The target was a DUF222 domain-containing protein from an uncultured Jatrophihabitans sp.

Target sequence, possibly a single domain of the protein: MSDTLVAGHALGLLAAAHTLLDDLLTVDRTGDTDDEVLAVLRETERLRRRLDAVDYRGIHEAERRGLPHAHGCKTTGRLLEQMLRVNSTTAHDRVKAAAAAGPRTGLTGEALGPVFPHVAAGQAQGVV

Starting minibinder sequence: MTEEEKLVLKYMKKDYKDLIKMFDEEKLDKNEALDYIKIMFKIVFNSLVYSSSSYRELSKEIKKLKRENIEIIKERAKR

A model of the two together, with the target as the first chain:
Amino acid sequence: MSDTLVAGHALGLLAAAHTLLDDLLTVDRTGDTDDEVLAVLRETERLRRRLDAVDYRGIHEAERRGLPHAHGCKTTGRLLEQMLRVNSTTAHDRVKAAAAAGPRTGLTGEALGPVFPHVAAGQAQGVV
Amino acid sequence: MTEEEKLVLKYMKKDYKDLIKMFDEEKLDKNEALDYIKIMFKIVFNSLVYSSSSYRELSKEIKKLKRENIEIIKERAKR
Repeated sequence: MSDTLVAGHALGLLAAAHTLLDDLLTVDRTGDTDDEVLAVLRETERLRRRLDAVDYRGIHEAERRGLPHAHGCKTTGRLLEQMLRVNSTTAHDRVKAAAAAGPRTGLTGEALGPVFPHVAAGQAQGVV
Repeated sequence: MTEEEKLVLKYMKKDYKDLIKMFDEEKLDKNEALDYIKIMFKIVFNSLVYSSSSYRELSKEIKKLKRENIEIIKERAKR
């Protein structure tokens, strides 16, 4: 029987991630060694960095579809401020980072890689 | 510097080199190239903010790279 999971559906994947985060919030940590405590801190930071790479894909899709304009916003940064309640500097920086390290679409609709593909790969792996 | 930090610096160097090539090939204008240089710096610098033991050393290196590539773009834009 082939596996026909909806693995590519972003909201489904995020729901699964939230379930794992719930488990992380409730797991008994009192038995962790000092080294394990430090390793969890490092892996948490790595995960945080990887979320930037995920965010770039979402920002790209919003821009590709013209969603800022469709929601009465002149820029993608304003859309993020309004929708996510993040400050202007944060929203602006996320949009700029997505333009440099996120996917791009060419004039004929073809997929292009990031302007900075090595840094982008580093962020996807949680190294950058 | 740690091996991970050396890798970050290597990625930054490679991507700046490719950016300069894009500028030389007229795929970017001066302002676009300068903007990208600054954006890359922010991406990498923000990843360092919480690195404790070698923050100063790596911070100096990425500031140096930003400055050098800005000067390259400015010099090549003089025509």

All structures were computed, and each outcome reflects a prediction about the interface rather than a measured affinity.

Round 1 tested Y11M, which was computed to be about neutral, so the starting design remained the incumbent. In the binder's first helix, Y11 had packed against target H118, V119 and G122. Methionine kept H118 and G122 but not V119, and the salt bridge from binder E4 to target R46 also disappeared. A flexible, nonpolar side chain could apparently stand in for the ring.

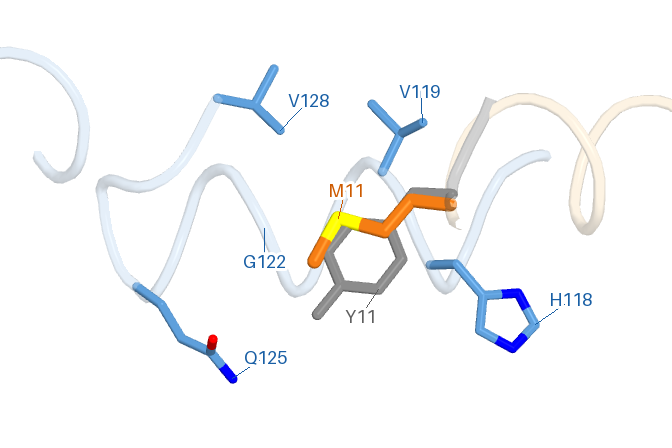
Y11M beside target H118, V119 and G122, with the old side chain gray, the new one orange and target residues blue. Throughout, dashed lines are the polar contacts of just the one model drawn; the text goes by what most predictions agree on, which may be fewer bonds.

In round 2, V8T+D15Y+L19M gave a large predicted loss and was discarded. These first-helix positions had supplied nonpolar contacts, V8 with target V127 and V128 and L19 with target F116, while D15 had hydrogen-bonded to target H118 and to the backbone of H118 and V119. The variant could not be placed reliably on the target. Replacing the carboxylate with a bulky ring was a plausible cause, although the mutations were not separated.

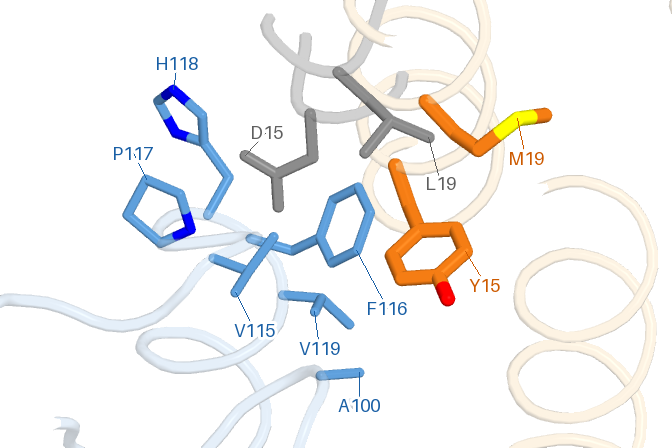
D15Y and L19M near target V115, F116, H118 and V119.

Y36F+M40L+S47A, in round 3, outperformed the incumbent in silico and replaced it. In the second helix, F36 retained the tyrosine's contacts with target A100, V115 and F116, and L40 retained the methionine's with F116 and V119. In the third helix, A47 still met target V128, but the backbone hydrogen bond to target R49 was gone. Binder L7 took over from E4 against target V127. Shedding a hydroxyl and fitting a less flexible side chain may have suited the nonpolar patch around F116, but no single mutation could be credited.

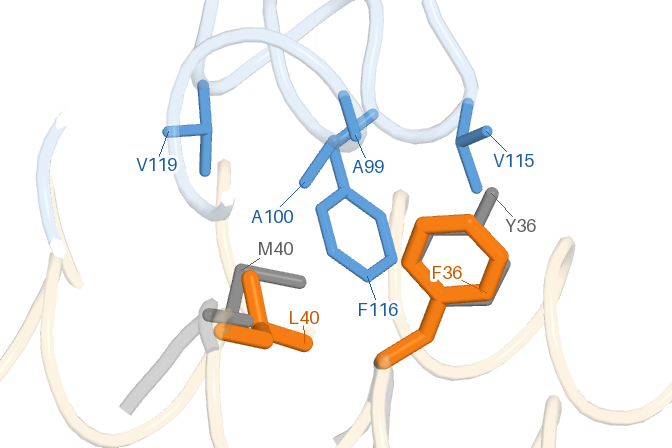
Y36F and M40L with target A100, V115, F116 and V119.

Round 4 introduced V8R+F36L+K42R, which was predicted to impair binding severely and was rejected. Binder R8 still lay against target V127 and V128, but brought a positive charge close to target R49. The smaller L36 reached V115 and F116 but not A100, which binder I39 also ceased to touch. R42 preserved the lysine's salt bridge to target D93. Charge repulsion and thinner packing over A100 could both have contributed.

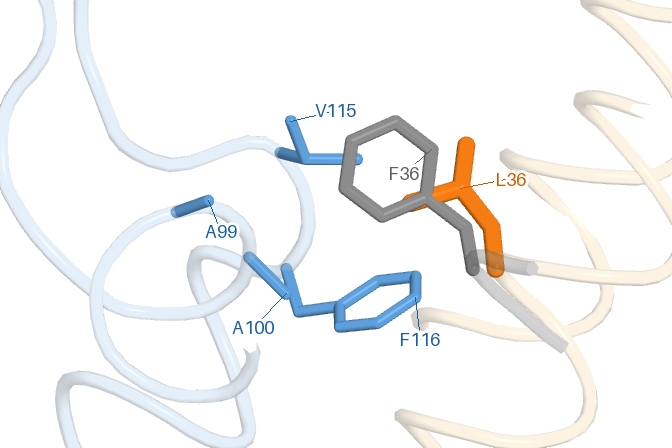
F36L next to target A100, V115 and F116.

The round 5 pair, I39D+L40S, was computed to be unfavorable and was not kept. In the second helix, D39 formed a salt bridge with target K96 but gave up the isoleucine's contact with A100, while S40 touched target F116 without reaching V119. Nearby binder residues picked up contacts, whereas V8 and A47 lost theirs with target V127 and V128, respectively. The new charge pair apparently did not repay the loss of nonpolar surface.

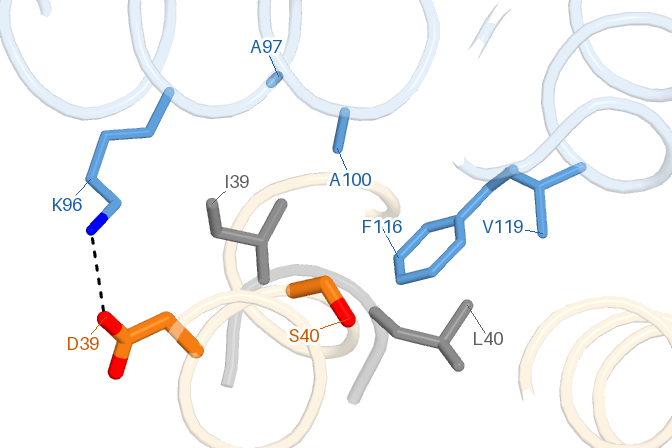
I39D and L40S facing target K96, A100, F116 and V119.

I39Y alone underperformed in silico in round 6, leaving the incumbent in place. The isoleucine had rested on target K96 and A100. Tyrosine left K96, reached A97, A100 and F116, and hydrogen-bonded to Q123. Meanwhile, binder L7 and V8 lost target V127, and binder Y11 lost target V119. The large ring may have made its new contacts at the expense of the first helix's fit.

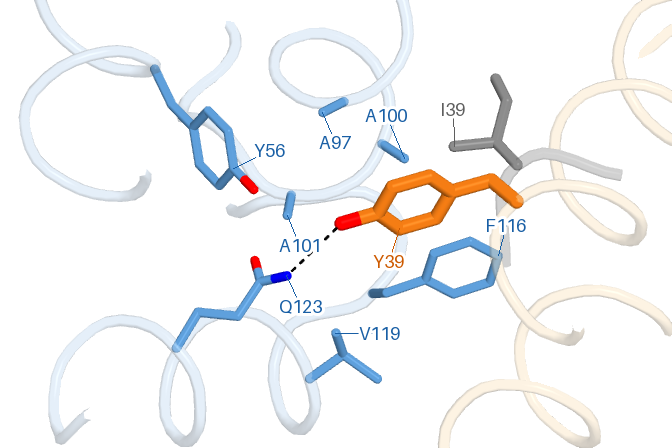
I39Y among target A97, A100, F116 and Q123.

Round 7 combined Y11I+L40M+N46D, for a predicted loss, and none was retained. In the incumbent, Y11 spanned target H118, V119, G122 and V128, but the shorter isoleucine covered only H118 and V119. Binder L7 and V8 also came away from the target's terminal valines. M40 matched the leucine's contacts, and loop position 46 had no persistent partner with either side chain. Binder F36 gained target A99, and A47 a backbone hydrogen bond to target R49, but these apparently did not offset the reduced first-helix packing.

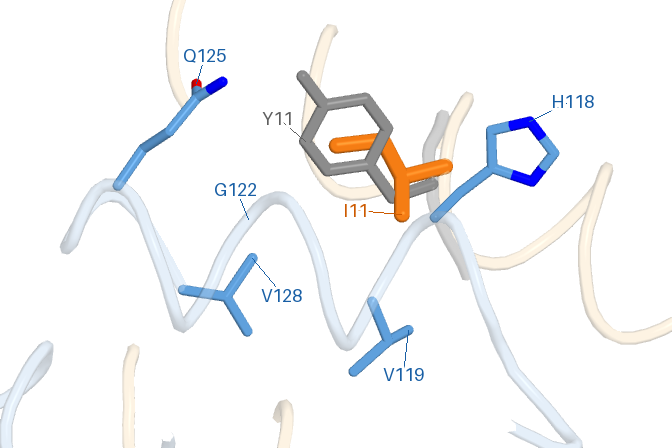
Y11I with target H118, V119, G122 and V128.

In round 8, Y11M+M12F+L19T was computed to be strongly unfavorable and was dropped. Binder M11 kept target H118, V119 and G122 but lost V128, and position 12 only grazed V119 before and after. T19 scarcely reached target F116, against which the leucine had packed. Because Y11M had been neutral in the starting design, suspicion fell on the other mutations, particularly the short, polar threonine, though neither was tested alone.

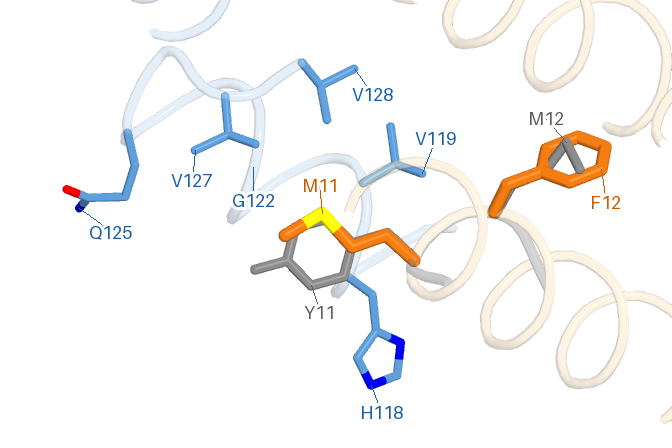
Y11M and M12F near target H118, V119, G122 and V128.

Y11I+L40M, tested in round 9, was predicted to impair binding, and the incumbent stood. As in round 7, binder I11 lost target G122 and V128, L7 and V8 lost the terminal valines, and M40 stayed on F116 and V119. N46D was therefore not needed for the loss. The contacts pointed toward isoleucine's limited reach, but the return to methionine at position 40 could also have carried a cost.

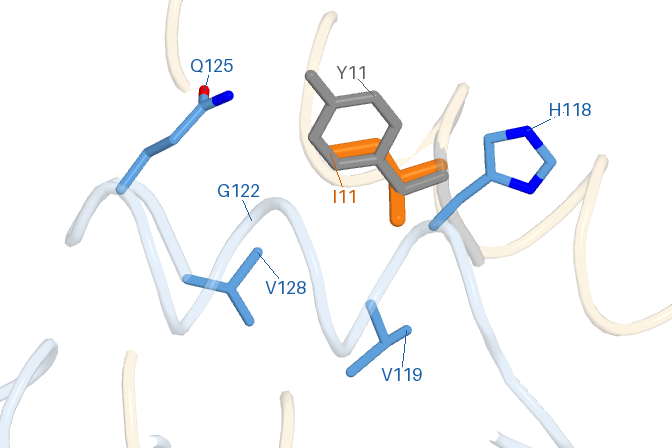
Y11I alongside target H118, V119, G122 and V128.

Round 10 tested L40F, which underperformed the incumbent in silico and was set aside. Phenylalanine met target F116 and V119, as leucine had, but the surrounding contacts rearranged. Binder M12, D15 and I39 gained target V128, P117 and A97, respectively, while L7, V8 and Y11 lost V127, V128 and V119. The rigid ring was probably too bulky to occupy this site without disturbing its neighbors.

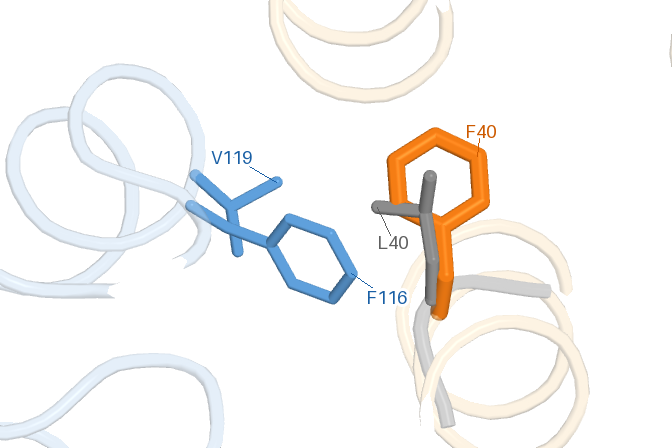
L40F against target F116 and V119.

L7F+D15M+F36H produced a large predicted loss in round 11 and was rejected. The mutations replaced the binder's leucine on target V127, its hydrogen-bonding aspartate at H118 and V119, and its nonpolar ring on A100, V115 and F116. No dependable binding arrangement emerged, so the new contacts could not be assessed.

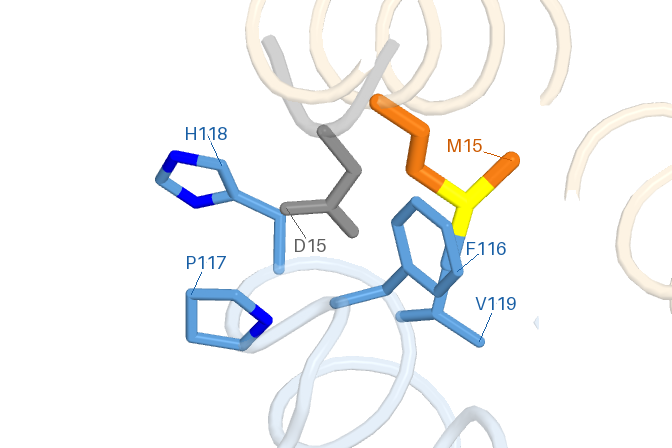
D15M near target F116, P117, H118 and V119.

In round 12, D15M by itself was predicted to impair binding severely and was likewise discarded. The model again found no reliable placement, showing that this mutation was sufficient for a loss like that of round 11. Methionine cannot reproduce the way a carboxylate accepts hydrogen bonds from backbone amides, which suggested that the bonds from binder D15 to target H118 and V119 anchored the complex.

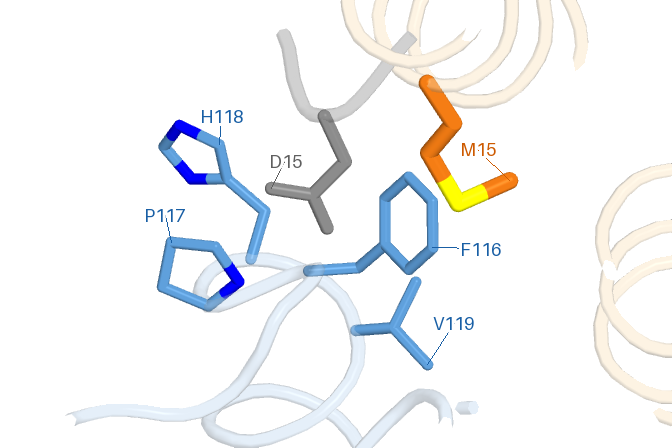
D15M beside target F116, H118 and V119.

Y11H, in round 13, was computed to be unfavorable and was not adopted. Histidine kept target H118, V119 and V128 and added a hydrogen bond to the H118 backbone. However, it lost G122, and binder V8 lost target V127. Tyrosine and methionine both reached G122 whereas isoleucine and histidine did not, so covering the surface exposed by this glycine may have mattered more than an added polar bond.

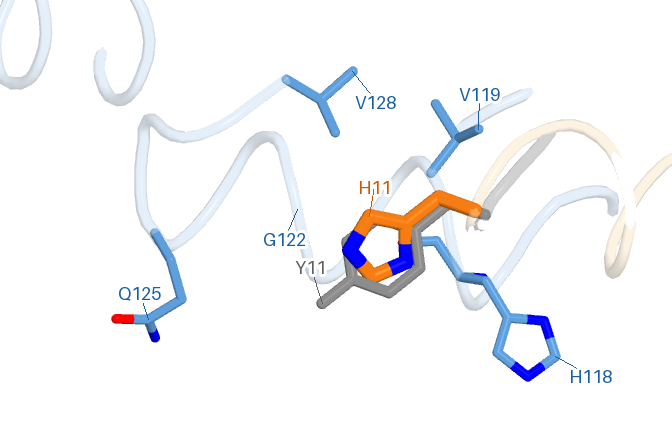
Y11H with target H118, V119, G122 and V128.

Round 14 paired I39T+A47P, a predicted gain that became the incumbent. Threonine, branched like isoleucine but smaller, preserved the packing on target K96 and A100, and binder D35 formed a new salt bridge with K96. P47 had no lasting target contact, whereas the alanine had touched V128. The smaller residue 39 may have made room for the salt bridge, and proline may have stabilized the beginning of the third helix, but their contributions were not resolved.

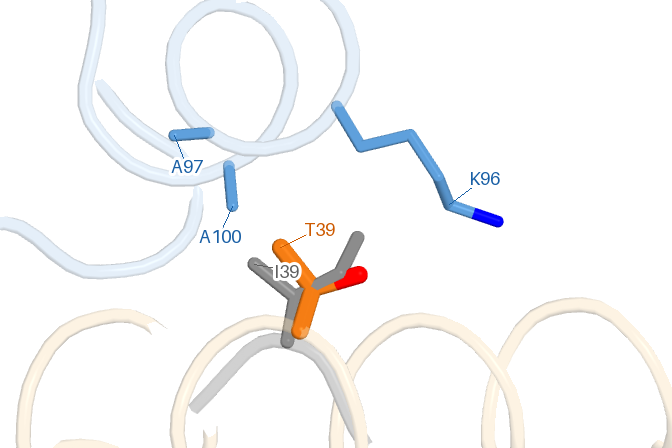
I39T next to target K96, A97 and A100.

In round 15, D15S underperformed in silico by a wide margin and was rejected. Serine still touched target F116 and hydrogen-bonded to the V119 backbone, but all of the aspartate's interactions with H118 were lost. Binder Y11 lost target V119 and T39 lost target A100, while M22 gained target V115. A short, neutral hydroxyl apparently could supply only part of the carboxylate's network.

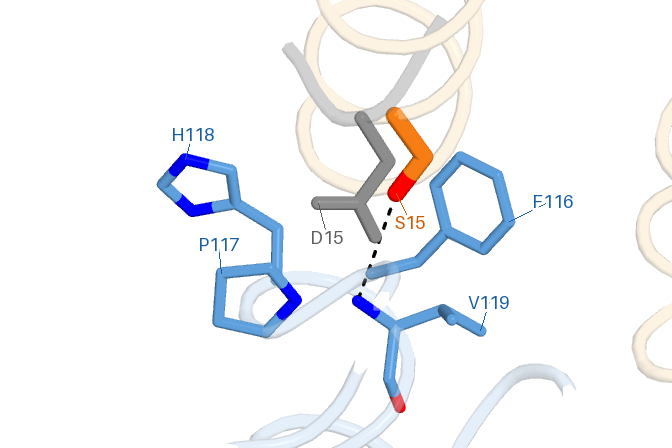
D15S near target F116, H118 and V119.

L28I was predicted to improve binding in round 16 and was carried forward. This binder loop position made no sustained contact with the target as either leucine or isoleucine, so the contacts did not explain the gain.

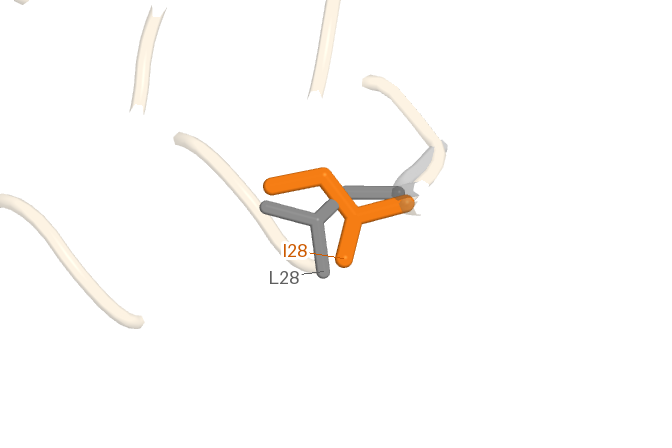
L28I, with no target residue close enough to be drawn.

Round 17 tested E4Q+L7A+I43G, which gave a large predicted loss and was not retained. Binder Q4 lost the glutamate's salt bridge to target R49, and A7 lost the leucine's marginal contact with V127. In the second helix, I43 had packed on target A97 and Q123, whereas glycine only brushed D93 and A97. The binder shifted, bringing V8 and Y11 onto target V128 but separating L19 from F116 and F36 from A100, and breaking the salt bridge from K42 to D93. Removing the isoleucine side chain plausibly left a cavity, and glycine can destabilize a helix, but the mutations were not isolated.

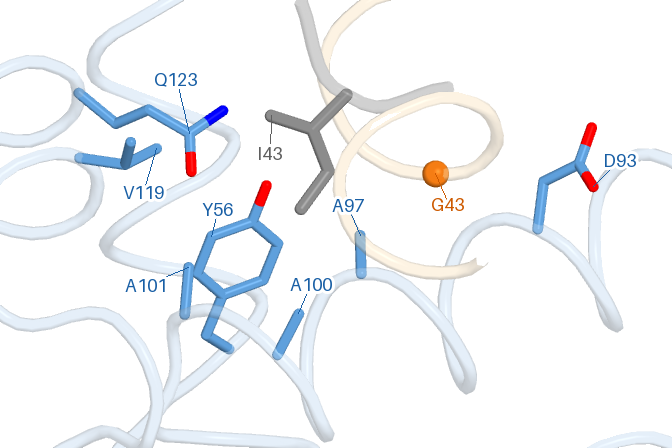
I43G with target D93, A97 and Q123.

The best design was the round 16 incumbent, which differed from the start by L28I+Y36F+I39T+M40L+S47P. It far outperformed the starting design in silico, and its interface was predicted with confidence.

Final sequence: MTEEEKLVLKYMKKDYKDLIKMFDEEKIDKNEALDFIKTLFKIVFNPLVYSSSSYRELSKEIKKLKRENIEIIKERAKR

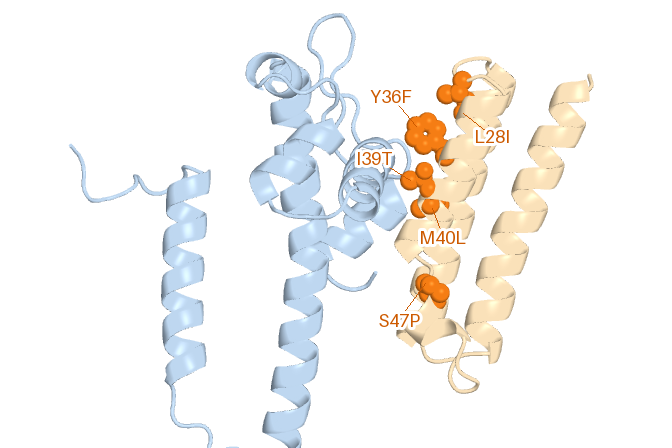
The final complex, with the target pale blue, the binder pale orange and side chains that differ from the start as orange spheres.

Overall, the predictions favored a binder whose first two helices combined a polar anchor with closely fitted nonpolar packing. The clearest requirement was aspartate at binder position 15, hydrogen-bonded to target H118 and to the backbone of H118 and V119. Every replacement tried there came with a large predicted loss. Position 11 favored a side chain that covered target H118 and G122, with tyrosine retained and methionine tolerated in the starting design.

Binder L19, F36 and L40 enclosed target F116, and I43 packed on A97 and Q123. The preferred design thus had an aromatic ring at 36 and medium-sized aliphatic residues at 19, 40 and 43, although most evidence for these came from combined mutations. Position 39 suited a compact, branched residue on target K96 and A100. Binder E4, D35 and K42 complemented the charges of target R49, K96 and D93, respectively.

The predictions disfavored large rings at binder positions 39 and 40 and histidine at 11. Less directly, they argued against isoleucine at 11, small or polar replacements at 19, 36, 40 and 43, and a positive charge at position 8 near target R49. An added hydrogen bond or salt bridge did not yield a predicted gain when first-helix packing was lost along with it.